The starting design was a 92-residue minibinder that sat against Ribonuclease P protein component 1, with its second helix lying across the target's sheet and its first strand paired with a target strand.

Target: MTLTAQNLVRHELTGMEVEVVISKDPNKIGIKGVVVEESKNLLTIKTSKNETKIPKKECVFRFKLGGQKIDINGEKLVGRPEDRIKR

Starting binder: DVPDDTEEAAAFLRRALRRLSALERRALEHRVEEYVREVRAGPGAAEPILLLLGDVIFAIEERNGGAYVLAEADGEIYRVSAERMLRLLREQ

Co-folded model of the target and the binder:
Amino acid sequence: MTLTAQNLVRHELTGMEVEVVISKDPNKIGIKGVVVEESKNLLTIKTSKNETKIPKKECVFRFKLGGQKIDINGEKLVGRPEDRIKR
Amino acid sequence: DVPDDTEEAAAFLRRALRRLSALERRALEHRVEEYVREVRAGPGAAEPILLLLGDVIFAIEERNGGAYVLAEADGEIYRVSAERMLRLLREQ
Repeated sequence: MTLTAQNLVRHELTGMEVEVVISKDPNKIGIKGVVVEESKNLLTIKTSKNETKIPKKECVFRFKLGGQKIDINGEKLVGRPEDRIKR
Repeated sequence: DVPDDTEEAAAFLRRALRRLSALERRALEHRVEEYVREVRAGPGAAEPILLLLGDVIFAIEERNGGAYVLAEADGEIYRVSAERMLRLLREQ
């Protein structure tokens, strides 16, 4: 299965490398790791030090997909995977 | 090897930028600036990147030693130099 930029919003995010590259909360910028869980409004990101829950809203995330980097407004990712697939 | 910094492309990009939130415009400006620095660091230093912001898809790429930004919206694609893109972003 090949994941593309257009498919990202319709795909579950668990297992993907992610970084918060822009956020209205400056303390969130630079948080980087792997998505280990997601809910409607949150990503749980496992960093080298801990697991952190990051609101999907008001962040721009950078996902790494097989050597491609995709920056995406987290508002596009609000919703559980099964609900995003229907969109 | 035709550069795509036409006035039509600039007009399209201005319209596309108005469809972005302030956060999204900041993210695009920051990434374009970073990409320009990567291209100046030497051949093969910069990697292509996509940005999904608003209802627009942006791609930043290296062509002939320079950085360029493509934008796709409404079935249309236009390209401008990174320098032109930064000027457009700073007009906002």

All structures here were computed, so every effect on binding is a prediction rather than a measurement.

On the binder's helix, L23 and A27 shared the target's I22 and V60, while E24 hydrogen-bonded to target N73. On its strand, L50 and L52 made backbone hydrogen bonds with the target's K69, D71 and N73.

The first step changed I to T at position 77, a site on the binder's fourth strand with no lasting target contact. The predicted verdict was improved binding, and this variant became the incumbent, the best design so far and the base for further mutations. The threonine made no steady contact either, so the interface did not explain the gain.

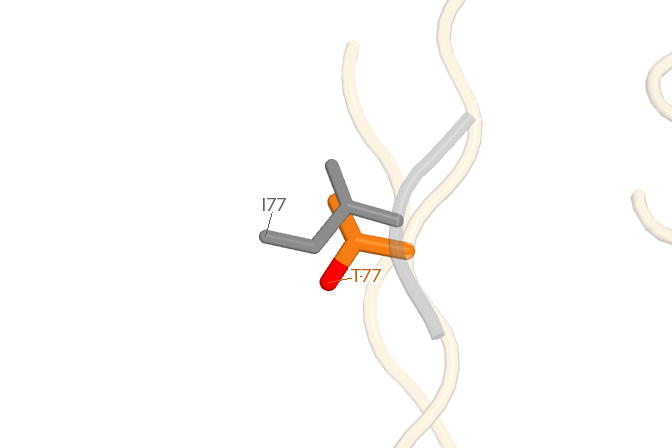
I to T at position 77, with the old side chain gray and the new one orange; target residues, blue when shown, are too distant to appear. Throughout, dashed lines are the polar contacts of just the one model drawn; only those that persist from model to model count as bonds in the text.

The next step combined V to I at position 32, G to N at 42, I to V at 49 and L to Q at 50. The first two had no steady partners, while the latter two rested on target K69 and Q68, respectively. The set appeared beneficial to modelled binding, and all four were kept. Binder Q50 hydrogen-bonded to the backbone of target A5, V49 only grazed target K69, and I57 settled against target Q6. The new bond may have helped, but no mutation was tested separately.

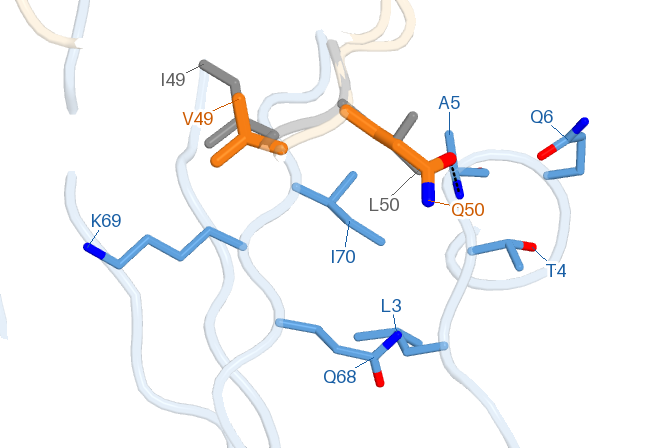
L to Q at position 50 and I to V at 49, near target A5, Q6, Q68 and K69.

Then came E to I at position 47, V to I at 49, L to A at 51 and I to M at 57. In that order, the old residues brushed target G67 and K69 and lay against target D71 and Q6. Carrying these, the binder was predicted to bind far more weakly than the incumbent. No reliable pose emerged, so lost packing was only a possible cause.

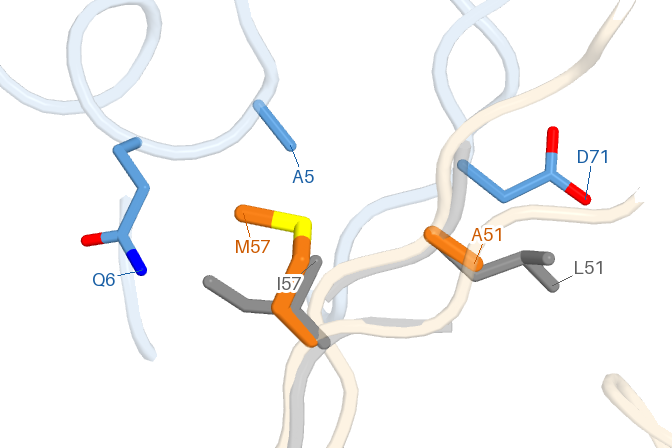
I to M at position 57 and L to A at 51, with target A5, Q6 and D71.

Another step made L to S at position 23, R to M at 31, V to W at 49 and Q to H at 50. Binder L23 had covered the target's I22, S23, K24, E58 and V60, R31 lay near the like-charged target R62, and the other two belonged to the pairing strand. Together the mutations severely compromised predicted affinity. The binder could not be placed with confidence, and no single change could be blamed.

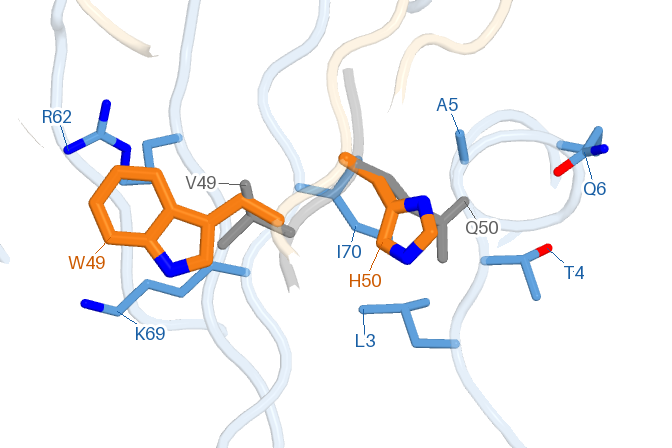
Q to H at position 50 and V to W at 49, overlaid on the earlier pose near target A5, R62 and K69.

R to Y at position 26 replaced an arginine that skimmed target I22 and S23. The computed verdict was essentially unchanged binding, and the incumbent stayed. The tyrosine leaned on target I22, but binder L23 lost target S23, K24 and V60, so gain and loss may have cancelled.

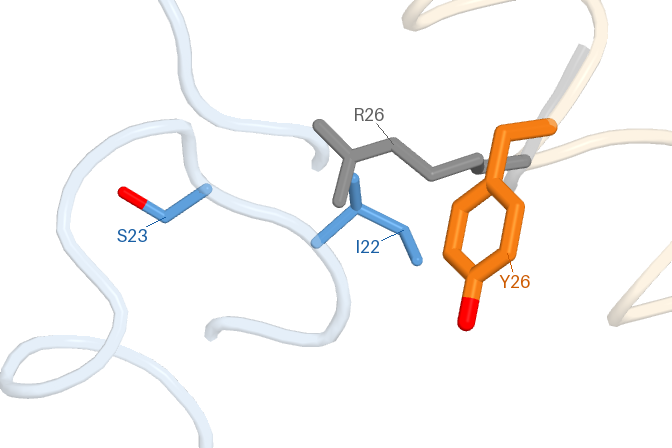
R to Y at position 26, beside target I22 and S23.

Next were L to K at position 23, Q to E at 50, L to I at 51 and L to K at 53. The old residues respectively covered the target's I22 and V60 patch, bonded to its A5 backbone, rested on its D71, and grazed its V60 and N73. The combination appeared highly detrimental to predicted binding. There was no trustworthy pose, though three new charges near the interface could plausibly be costly to shield from water.

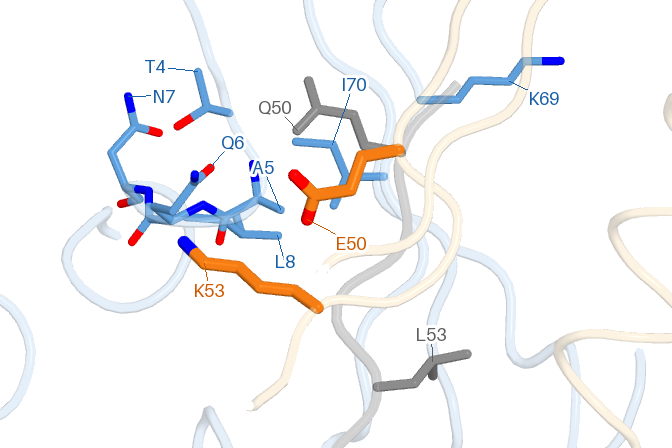
Q to E at position 50 and L to K at 53, superposed on the earlier pose with target A5, Q6, K69 and I70.

E to V at position 34 replaced a helix glutamate that formed a salt bridge with target R62. With valine, the modelled interaction was far weaker than the incumbent's. The new side chain found no steady partner, suggesting that the charge pair mattered, perhaps because it offset the repulsion between binder R31 and target R62.

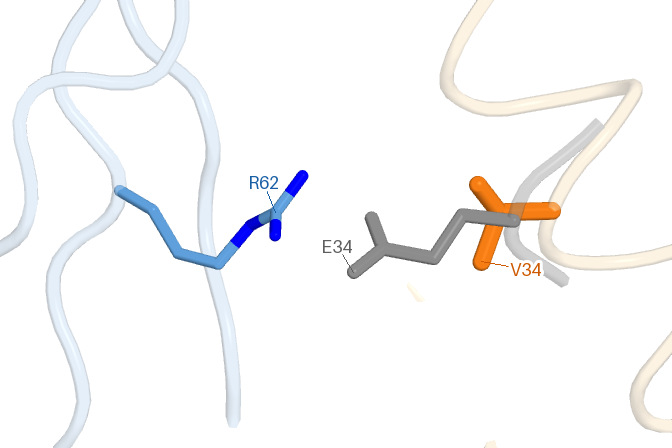
E to V at position 34, with target R62.

A to Y at position 27 enlarged a residue tucked against target I22 and V60. The mutation sharply cut predicted affinity. The tyrosine touched target V21, I22 and D71 and hydrogen-bonded to target R62 and D71, and binder L53 gained target V60. However, binder L23 lost target S23, K24 and V60. The ring probably disturbed the close seating of the helix, at a cost its new contacts could not repay.

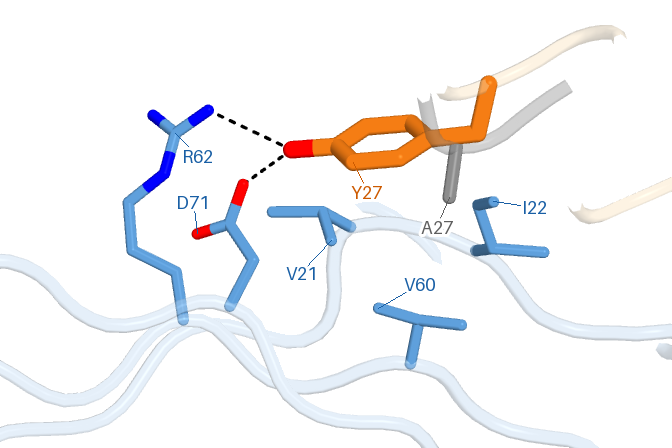
A to Y at position 27, among target V21, I22, V60, R62 and D71.

The following step joined L to I at position 23, E to D at 34, E to Y at 47 and I to S at 57. Their partners on the target had been the I22 and V60 patch, R62, G67 (marginally) and Q6. The predicted verdict was greatly reduced binding. No dependable pose was found. Even the conservative swaps altered branching or reach, but their effects could not be separated from the rest.

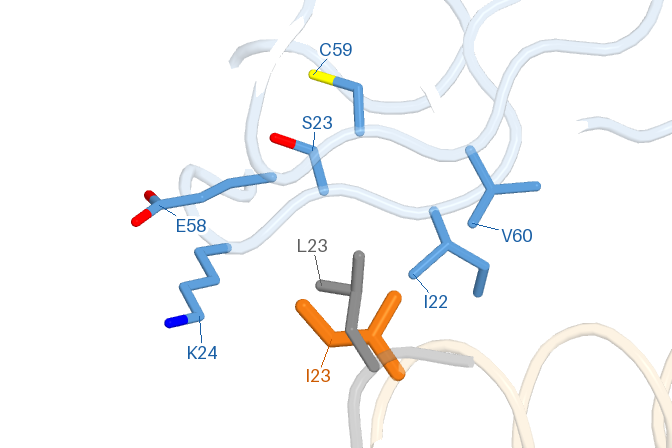
L to I at position 23, with target I22, S23, K24, E58, C59 and V60.

L to K at position 23 was then made alone, replacing the leucine that spanned target I22, S23, K24, E58 and V60. It appeared very damaging to computed binding. Lysine kept only target I22, and binder E24 lost its packing against target N73, although binder Q50 picked up target Q68 and I70. A flexible, charged chain seemed a poor substitute for leucine's compact nonpolar surface.

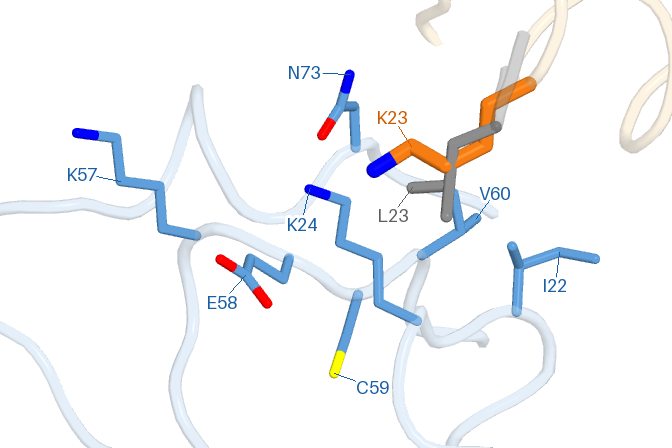
L to K at position 23, near target I22, K24, E58 and V60.

E to K at position 47 reversed the charge of a loop residue that just reached target G67. The predicted interaction roughly matched that of the incumbent, which was retained. Lysine made the same glancing contact, so charge probably mattered little at this edge.

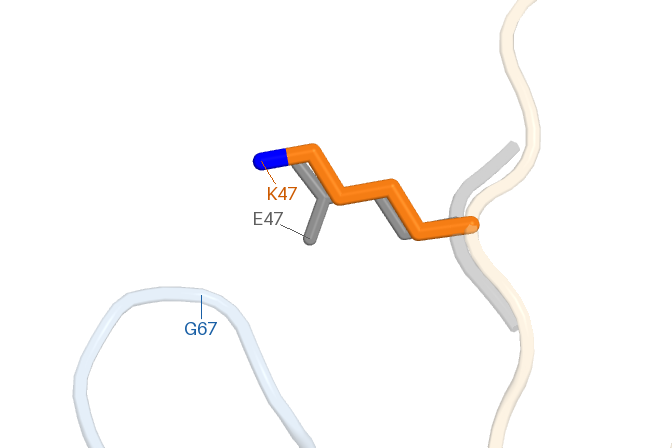
E to K at position 47, beside target G67.

L to S at position 23 then came with Q to W at 50, L to R at 51 and L to K at 52. The first site covered the target's I22 and V60. The others ran along the paired strand, where binder L52 lay against target I72 and K76. These mutations heavily compromised expected affinity and left the pose uncertain, possibly because both parts of the interface were disturbed at once.

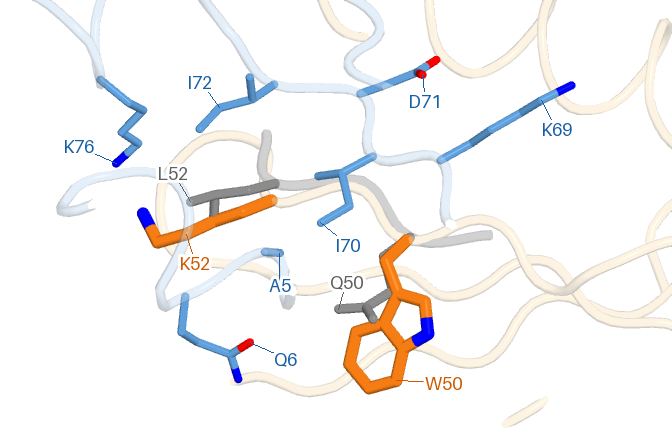
Q to W at position 50 and L to K at 52, laid over the earlier pose near target A5, D71, I72 and K76.

L to T at position 23 shortened the side chain covering the target's I22 and V60 patch. The modelled verdict was much poorer binding. Threonine scarcely reached target I22. Taken with the lysine result, this suggested that the site needed both reach and nonpolar bulk.

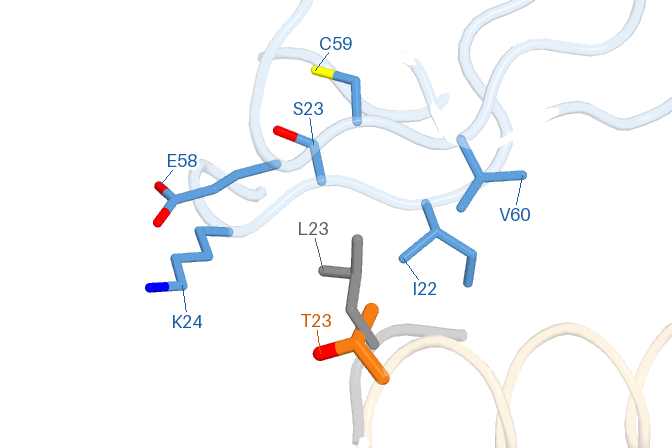
L to T at position 23, facing target I22, E58, C59 and V60.

E to D at position 24 shortened an acid that lay against target N73 and hydrogen-bonded to it. This appeared strongly beneficial to predicted binding, and the variant became the incumbent. Aspartate kept the hydrogen bond, despite sitting near the like-charged target E75. Binder L23 exchanged target K24 for C59, binder R26 bonded to the backbone of target S23, and binder H30 met target I22. The shorter link to target N73 probably let the helix sit more snugly.

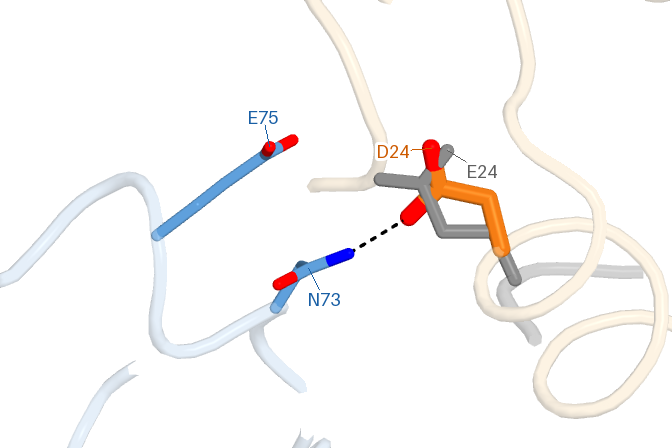
E to D at position 24, with target N73 and E75.

On that background, E to A at position 34 replaced the salt-bridge partner of target R62. Carrying alanine, the binder was expected to bind more weakly than the incumbent. Like valine, alanine made no lasting contact, again pointing to the lost charge pair.

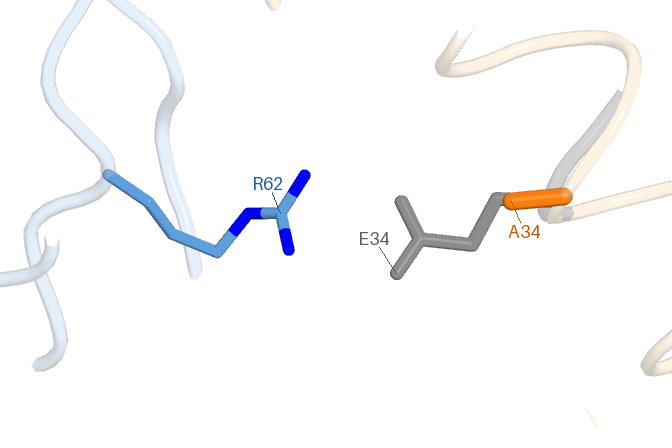
E to A at position 34, opposite target R62.

Then came S to N at position 21, E to H at 47, L to K at 52 and L to Y at 53. Binder S21 had brushed target N73, E47 now had no steady partner, L52 lay on target I72 and K76, and L53 grazed target V60 and N73. The mutations greatly lowered predicted affinity, and no convincing pose remained. Losing the leucine at 52 was a reasonable suspect, though it was never tested alone.

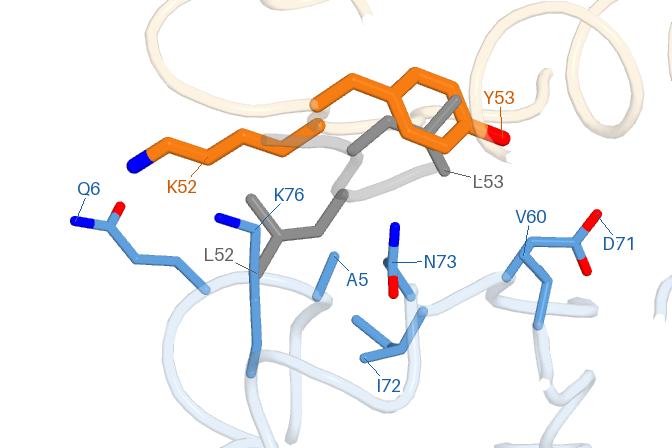
L to K at position 52 and L to Y at 53, near target V60, I72, N73 and K76.

A to W at position 27 replaced the methyl group facing target I22 and V60. The computed verdict was far weaker binding. The binder could not be reliably positioned, and, as with tyrosine, lack of room was the likely reason.

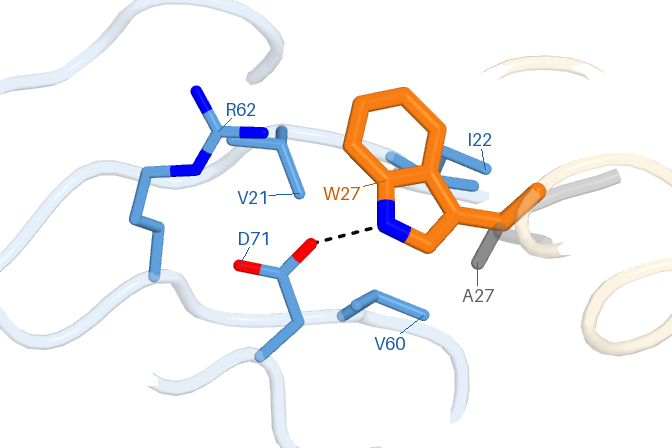
A to W at position 27, with target V21, I22, V60, R62 and D71.

E to A at position 8 altered a residue on the binder's first helix with no steady target contact. It appeared inconsequential for predicted binding and was not kept. Alanine also stayed clear of the target, which presumably explained the indifference.

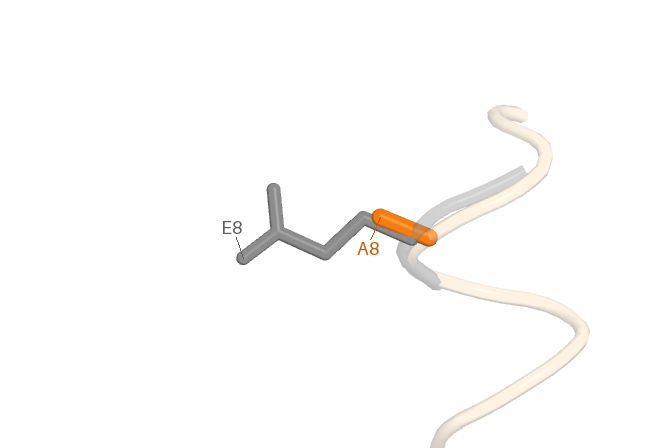
E to A at position 8, with no target residue near enough to draw.

The best design was therefore the incumbent established by E to D at position 24, which also carried I32, N42, V49, Q50 and T77. Its interface was confidently modelled, and its predicted binding was far better than the starting design's.

Final binder: DVPDDTEEAAAFLRRALRRLSALDRRALEHRIEEYVREVRANPGAAEPVQLLLGDVIFAIEERNGGAYVLAEADGETYRVSAERMLRLLREQ

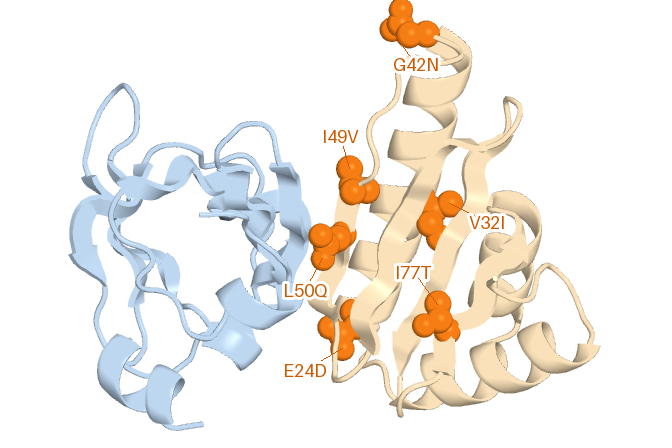
The final complex, with the target pale blue, the binder pale orange and the side chains that differ from the start as orange spheres.

Overall, the predictions favored a helix seated closely on the target's I22 and V60, with leucine at binder position 23 and a small residue, alanine, at 27. They preferred the short acid aspartate at 24 for target N73, and glutamate at 34 for target R62. Alongside, the favored binder paired its backbone with target D71 and N73, with Q50 reaching the backbone of target A5, L51 on target D71, L52 on target I72 and K76, and I57 on target Q6, although those side chains were only varied in groups. The changes to avoid, by these predictions, were charged or small polar residues at 23, aromatic bulk at 27 and loss of the acid at 34.